# Reading the interface between a minibinder and EthR

The surface this binder covers is mostly helical, a mix of small alanines, larger hydrophobic side chains and scattered charges, with short loops alongside. It belongs to the HTH-type transcriptional regulator EthR from Ruegeria, and the binder is a 63-residue minibinder with two helices. Every structure and binding outcome here is computed, and none comes from measurement.

Target sequence: MADVADDKRQQAILDSAFRAFATYGFRKTSMDDIAQGAGMSRPAVYLHFKNKEAIVTKLTELYYAAKSVAVAAALTKPGSVSDVFKGAVQAQTEGMATILASPHGLEMLDTTKSMSSEIISRGEAELARLYAEWLSREDQAGRVRLQAEADETAKTITATLKGLKASAIGAEEYETRVAQFAALVGAGLEVR

Starting binder: MFLRFLLLNIFLAFKRSNSSRGGDDDDESSEEVIEEAREVIRQIFGDDEEVQKEFDEAVAEYQ

Modelled complex:
């Protein structure tokens, strides 16, 4: 466990890098740029991260960790199946439109895909596990009607949300398609 | 910025979800959303006073 001073320095590096990658792009951002933006020396940055690829991997890891915890919390809230599902999708997708609207957001997303594929695969699997557990629980309670196994349904949900991110032309289209998806699936899951 | 980005995303997700479920805009509803988000943030970052301070500042600036 890193001490408080190390956590603070690591966070400053991550903040500087995220801003720089989104604004100028991964390829044009150097470790010197990141150090300058974090208010740190270059050697101090290297104590925390070997290279900018390691920084991208950490950003990706933290992003998925935050989404998994937020989705898990959303799936425990009271409410109709449709409302709970919409809340979980909102928790999973919040903030992506902002990334898509940034000058180099698409480059940053493409970079994470190519450099952090293992972290992304694990994060997507965890999200699918959370939906699968919720679907199984609600099915046993008689509140959802499944047409396939809970884990297969969960994989469809997460694969579709991932696909909407990849296919969106812009932030507005992304938000529209996510809302349409959540409404269709939420309604389809409810026992009639 | 990245920390604040994540923290606000958590807050906004719960804020929008509660509004959809008939939650009101009043101060009590907002405090409940803030505390729900704070608990999620604790699960991610632990009991970190600087993270909680950053969350409080981010929420204050948003409003």
């Amino acid at each position: 466990m890193a001490d408080v001073a190390d956590d603070k320095r690591q966070q400053a590096i991550l903040d500087s890098a995220f801003r720089a990658f989104a604004t100028y792009g991964f390829r044009k951002t150097s470790m010197d740029d990141i150090a300058q933006g974090a208010g740190m020396s270059r050697p101090a940055v290297y104590l925390h991260f070997k290279n900018k690829e390691a920084i991208v991997t950490k950003l990706t890891e933290l992003y998925y960790a935050a989404k998994s915890v937020a989705v898990a919390a959303a799936l425990t809230k009271p409410g109709s199946v449709s409302d709970v599902f919409k809340g979980a999708v909102q928790a999973q997708t919040e903030g992506m439109a902002t990334i898509l609207a940034s000058p180099h957001g698409l480059e940053m997303l493409d970079t994470t895909k190519s450099m952090s594929s293992e972290i992304i695969s694990r994060g997507e699997a965890e999200l699918a596990r959370l939906y699968a557990e919720w679907l199984s629980r609600e099915d046993q309670a008689g509140r959802v009607r499944l047409q396939a196994e809970a884990d297969e349904t969960a994989k469809t949900i997460t694969a579709t949300l991932k696909g909407l991110k990849a296919s969106a032309i812009g932030a507005e289209e992304y938000e529209t398609r996510v809302a349409q998806f959540a409404a269709l699936v939420g309604a389809g899951l409810e026992v009639r | 910025m990245f920390l604040r980005f994540l923290l606000l995303n958590i807050f906004l997700a719960f804020k929008r979800s509660n509004s959809s479920r008939g939650g009101d805009d009043d101060d009590e509803s907002s405090e409940e959303v803030i505390e729900e988000a704070r608990e999620v943030i604790r699960q991610i970052f632990g009991d970190d006073e600087e993270v909680q301070k950053e969350f409080d500042e981010a929420v204050a600036e948003y409003q």

Each mutant is built on the working design, the best one so far, and compared with it. Substitutions always refer to the binder.

## The two helices

Do S17N, in the first helix, and I44V, in the second, reduce the binder's predicted hold? The starting design has no reliable pose, so neither old residue has known partners.

Result: No, the modelled hold becomes far firmer, and this mutant becomes the working design. N17 rests on target G87, and V44 on target A66 and V69. Compact side chains may suit these close approaches, but the gain cannot be assigned to either substitution.

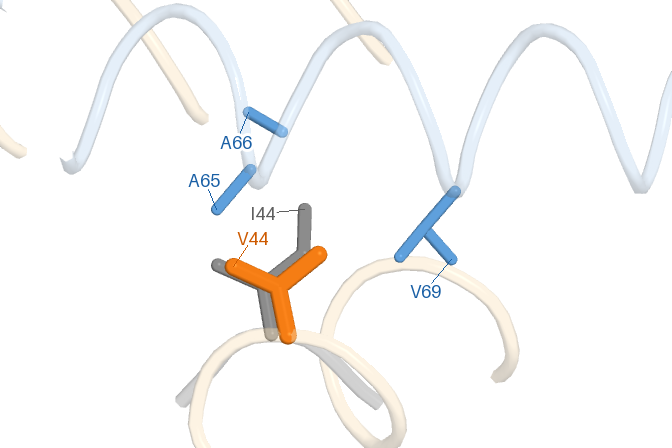
I44V beside target A65, A66 and V69, with the old side chain gray, the new one orange and target residues blue. The close-ups each come from a single predicted structure, whose polar contacts are dashed; the text counts only contacts that most of the models share.

Does the F14V/R21A mutant hold on more tightly? On the first helix, F14 lies against target A74 and K77. R21, despite the like charge of K77 nearby, hydrogen-bonds to the target's P78 backbone and touches its D83.

Result: Seemingly not; its predicted grip loosens greatly. Neither new residue keeps a steady contact, probably because both are too short to reach. Binder N18 gains a hydrogen bond to target K77, but A13 loses target Q90 and E94.

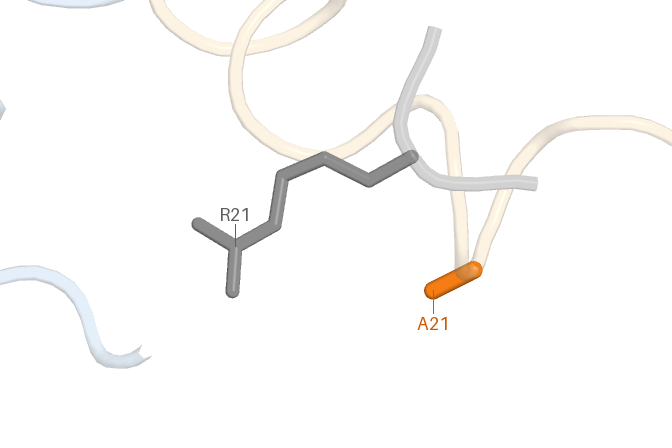
R21A, with the old binder laid onto the new pose and no target residue close enough to draw.

Is N9S with V44S an upgrade or a downgrade? N9, in the first helix, touches target E94, while V44 sits on target A66 and V69.

Result: Neither; the prediction is a sideways move, and the working design stays. S9 keeps E94 and adds a hydrogen bond to target K67, while S44 keeps only V69. A polar gain may be offsetting lost packing.

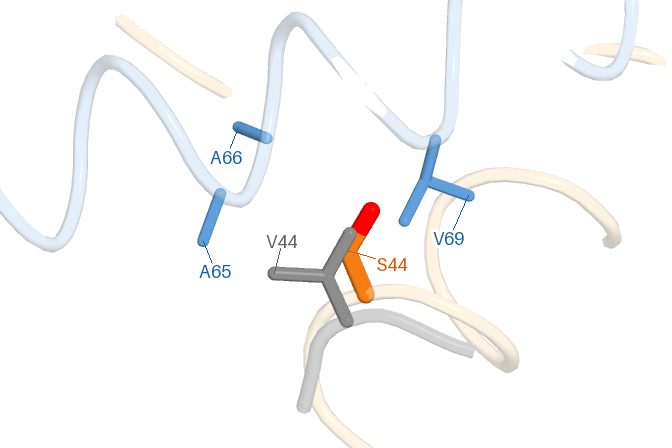
V44S beside target A65, A66 and V69.

## Along the first helix

Is I10V with F14L an upgrade over the working design? I10 only grazes target A66, whereas F14 leans on target A74 and K77.

Result: No, it is a large predicted downgrade, with no dependable pose. Both substitutions remove bulk while staying hydrophobic, which suggests that shape matters here as well as greasiness.

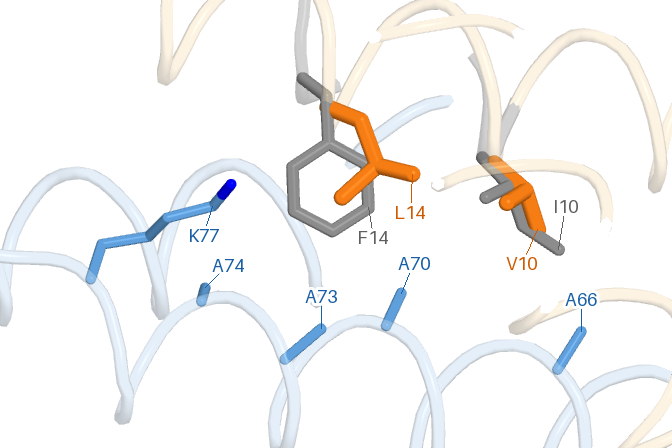
F14L and I10V near target A66, A70, A73, A74 and K77.

Is the L6F/R21W mutant a better binder? L6 nestles against target L62 and Y63, and R21 reaches the target's P78 backbone and D83.

Result: No, it is predicted to be much poorer, and its placement becomes uncertain. Phenylalanine may crowd the leucine's site, and tryptophan is a poor stand-in for arginine's flexible, charged tip. Either could be responsible.

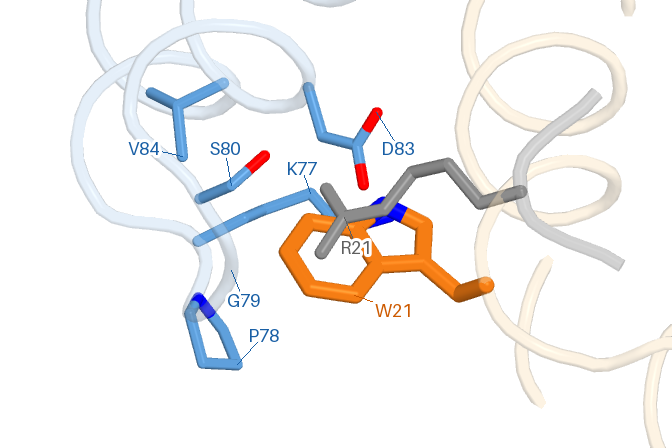
R21W, laid onto the earlier pose, near target K77, P78 and D83.

Should F2V with A13L be avoided? F2 lies among target D15, F18, L59 and L62, with its backbone hydrogen-bonded to D15. A13 fits against target Q90, A91 and E94.

Result: Yes, predicted binding drops sharply and no convincing pose remains. Valine probably underfills the ring's hydrophobic site, while leucine may be too large where a methyl group already meets the target.

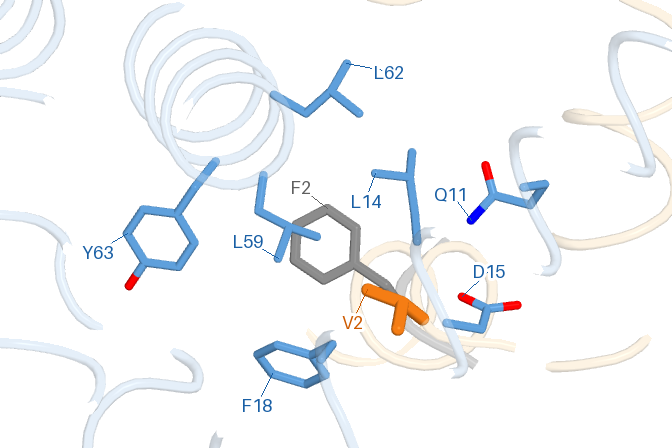
F2V, laid onto the earlier pose, near target D15, F18, L59 and L62.

Do R16Y and N17S reduce the hold? R16 packs against target E94 and forms a salt bridge with it, and N17 covers target G87.

Result: Yes, the computed hold is greatly reduced, again without a trustworthy pose. Tyrosine cannot supply the charge for that bridge, and serine restores the residue of the poorly placed starting design. Both are plausible causes.

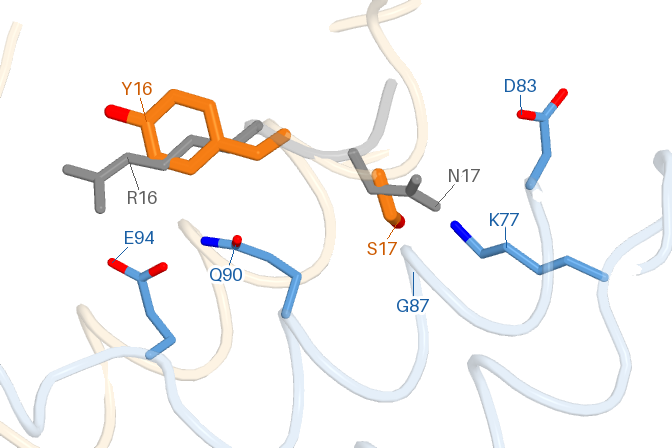
R16Y and N17S near target G87, Q90 and E94.

## The N-terminus and the helix faces

Does the F2Y/Q43K mutant hold on more tightly? F2 occupies the site lined by target D15, F18, L59 and L62, and Q43, in the second helix, touches target V69.

Result: Seemingly yes; predicted binding improves, and this becomes the working design. Y2 keeps the old contacts and adds a hydrogen bond to the target's L59 backbone, while K43 still touches V69. The new hydroxyl is a tempting explanation, though its effect is not isolated.

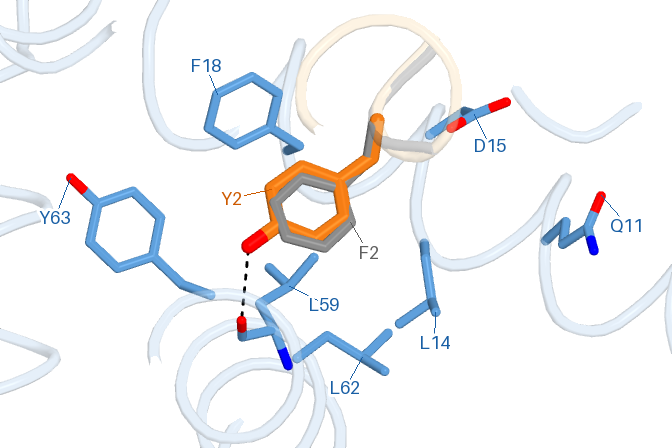
F2Y among target D15, F18, L59, L62 and Y63.

Is F5S with L12R an upgrade or a downgrade? F5 covers target F18, G95, T98 and I99, and L12 brushes target E94.

Result: A large downgrade in the model. R12 gains a salt bridge with E94, but S5 has no steady partner. The binder shifts, gaining contacts with target A66, V69 and A73 while Y2 loses target L62. An exposed salt bridge probably cannot repay the loss of aromatic packing.

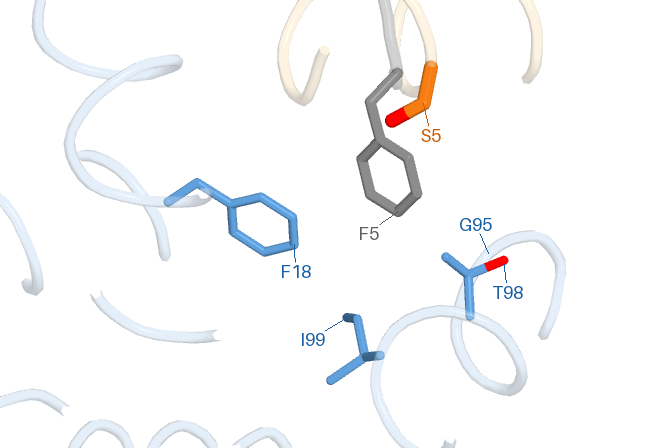
F5S beside target F18, G95, T98 and I99.

Is A13G with R16Q an upgrade over the working design? A13 sits against target Q90, A91 and E94, and R16 pairs with that same glutamate.

Result: No, it is a steep predicted downgrade. G13 makes only a backbone hydrogen bond to Q90, Q16 loses steady contact, and binder R21 lets go of target P78 and D83. Removing a methyl group and a charge likely loosens this stretch, and glycine also tends to destabilize helices.

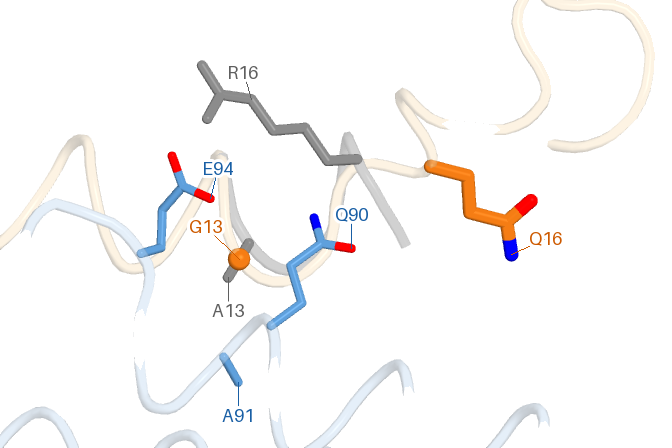
A13G and R16Q near target Q90, A91 and E94.

Is the Y2F/F5W mutant a better binder? Y2 adds a bond with the target's L59 backbone to its packing, and F5 lies on target F18, G95, T98 and I99.

Result: No, the two are predicted to be on par, so the working design stays. F2 keeps the packing without the L59 bond, and W5 trades target T98 for Y63. Both sites seem to accept a different ring, though opposing effects could be cancelling.

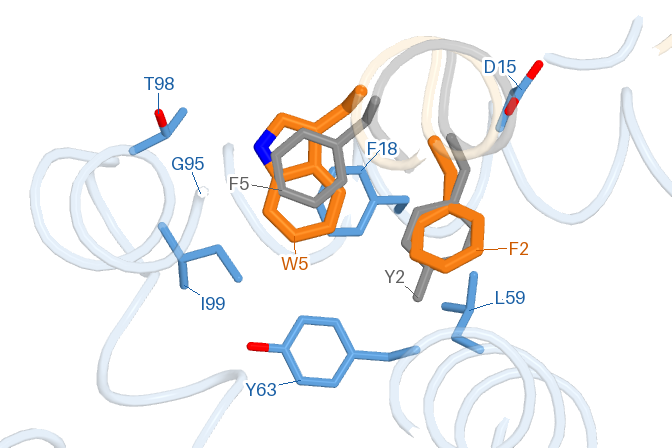
Y2F and F5W near target D15, F18, L59, Y63 and I99.

## The flanks and the central contacts

Should M1S with V33A be avoided? M1, just before the first helix, touches target D15, while V33, in the second, has no lasting target contact.

Result: No, the pair boosts predicted binding and joins the working design. S1 still touches D15, A33 stays clear of the target, and binder N18 gains a hydrogen bond to target K77. The contacts at the substituted positions do not explain the gain.

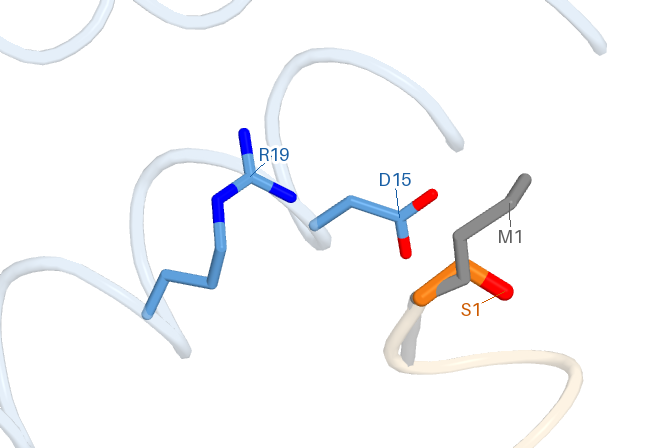
M1S beside target D15 and R19.

Do D25T and V40L reduce the hold? D25, in the loop between the helices, has no steady target partner, and V40, in the second helix, rests on target V69 and A70.

Result: Yes, the modelled hold is much weaker. T25 stays out of contact and L40 additionally reaches target A73, but binder S1, R16 and N17 lose packing on target D15, E94 and G87, respectively. The longer leucine may prop the binder away, or the loop change may disturb its shape.

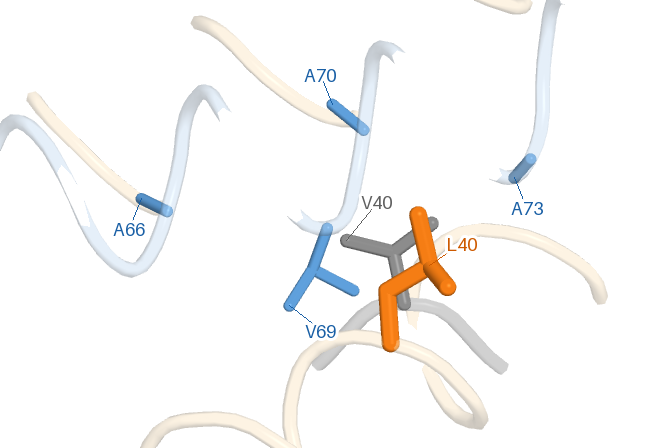
V40L beside target A66, V69, A70 and A73.

Does the L3M/F45Y mutant hold on more tightly? L3 hydrogen-bonds through its backbone to target D15, and F45, in the second helix, makes no consistent target contact.

Result: Seemingly not; its predicted grip loosens greatly. M3 touches target L62 but loses the D15 bond. Y45 hydrogen-bonds to the backbone of target L62 and A66 and packs against L62 and A65. Meanwhile, binder F5 loses target F18, and A13 loses target Q90 and E94, so the new contacts appear to displace more useful ones.

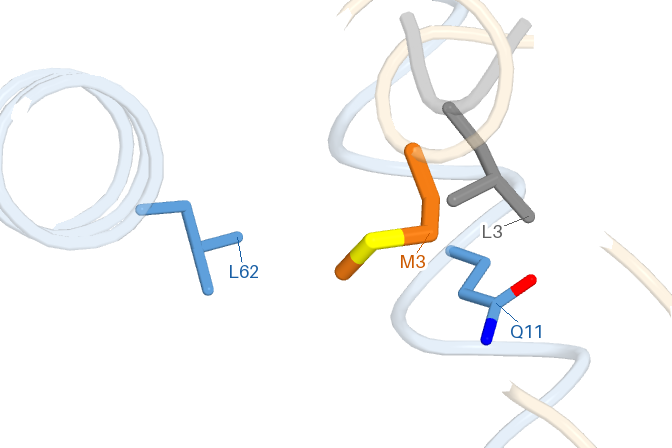
L3M near target Q11 and L62.

Is Y2A with N17Y an upgrade or a downgrade? Y2 fills the site around target F18, L59 and L62, and N17 lies over target G87.

Result: A severe computed downgrade, with no credible pose. Alanine would leave the aromatic site largely empty, and tyrosine may be too bulky so near the target's backbone.

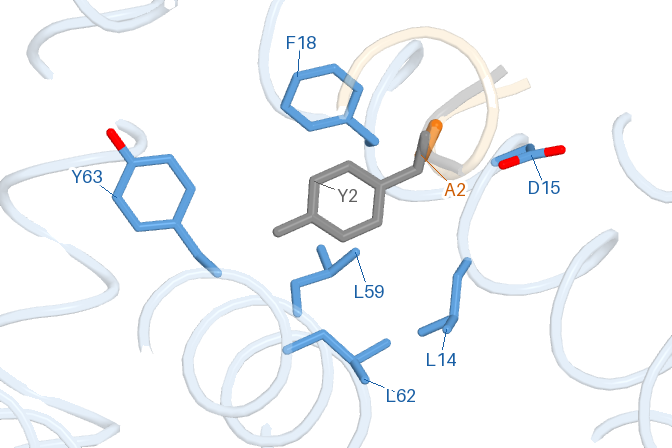
Y2A, laid onto the earlier pose, near target D15, F18, L59 and L62.

Is L12F with F14T an upgrade over the working design? L12 touches target E94, and F14 now rests on target A74.

Result: No, it is a large predicted downgrade. F12 keeps E94, but T14 has no steady contact and binder R21 slips off target D83. Valine, leucine and threonine at position 14 have all appeared in much poorer mutants, which points to a need for the ring, although each came with another substitution.

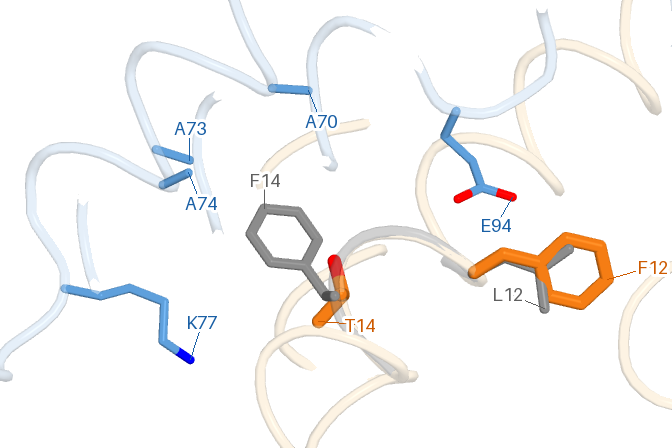
F14T and L12F near target A73, A74, K77 and E94.

Is the S1D/I10V mutant a better binder? S1 touches target D15, and I10 just skims target A66.

Result: No, it is predicted to be poorer. D1 gains a salt bridge with target R19 but sits close to the like-charged D15. V10 has no steady contact, and binder V44 loses target A66. Charge repulsion and thinner packing could both contribute.

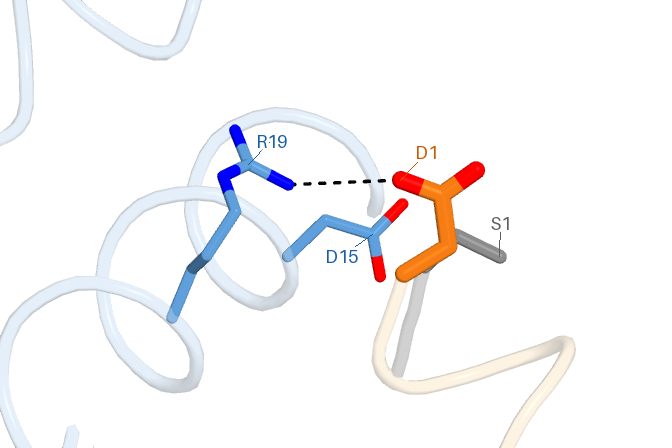
S1D beside target D15 and R19.

## What this target wants

The best design carries S17N, I44V, F2Y, Q43K, M1S and V33A. It is predicted to bind far better than the start, with a confidently modelled interface.

Final binder: SYLRFLLLNIFLAFKRNNSSRGGDDDDESSEEAIEEAREVIRKVFGDDEEVQKEFDEAVAEYQ

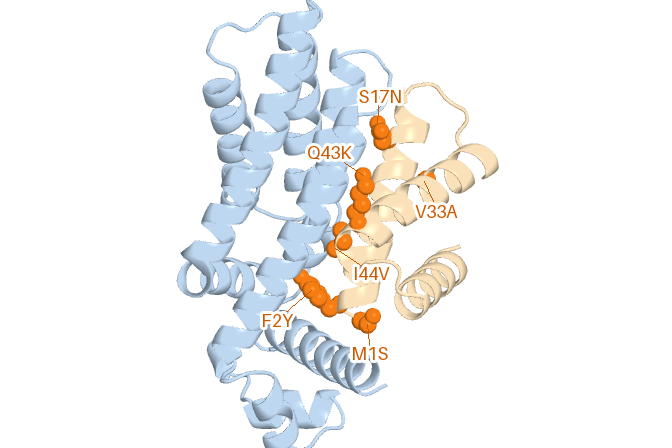
The final complex, with the target pale blue, the binder pale orange and side chains that differ from the start as orange spheres.

Because every mutant pairs two substitutions, preferences at single positions are inferences. The predictions favor a first helix anchored by aromatic rings: tyrosine or phenylalanine at binder position 2 against target F18, L59 and L62, phenylalanine or tryptophan at 5 against target F18 and I99, and phenylalanine at 14 on target A74. Leucine at 6 covers target L62 and Y63, and the backbone at 2 and 3 bonds to target D15.

Further along, they favor alanine at 13 against target Q90, A91 and E94, and asparagine at 17 over target G87. Arginine at 16 pairs with target E94, and arginine at 21 reaches target P78 and D83. On the second helix, compact valines at 40 and 44 suit the target surface around A66, V69 and A70, though serine at 44 is tolerated alongside N9S. Binder E36 forms a salt bridge with target K77.

The predictions discourage shrinking the rings, replacing those arginines, adding bulk at 6, 13, 17 or 40, and placing an acid beside target D15. They also warn against chasing a new hydrogen bond or salt bridge at the expense of the packing that seats the first helix.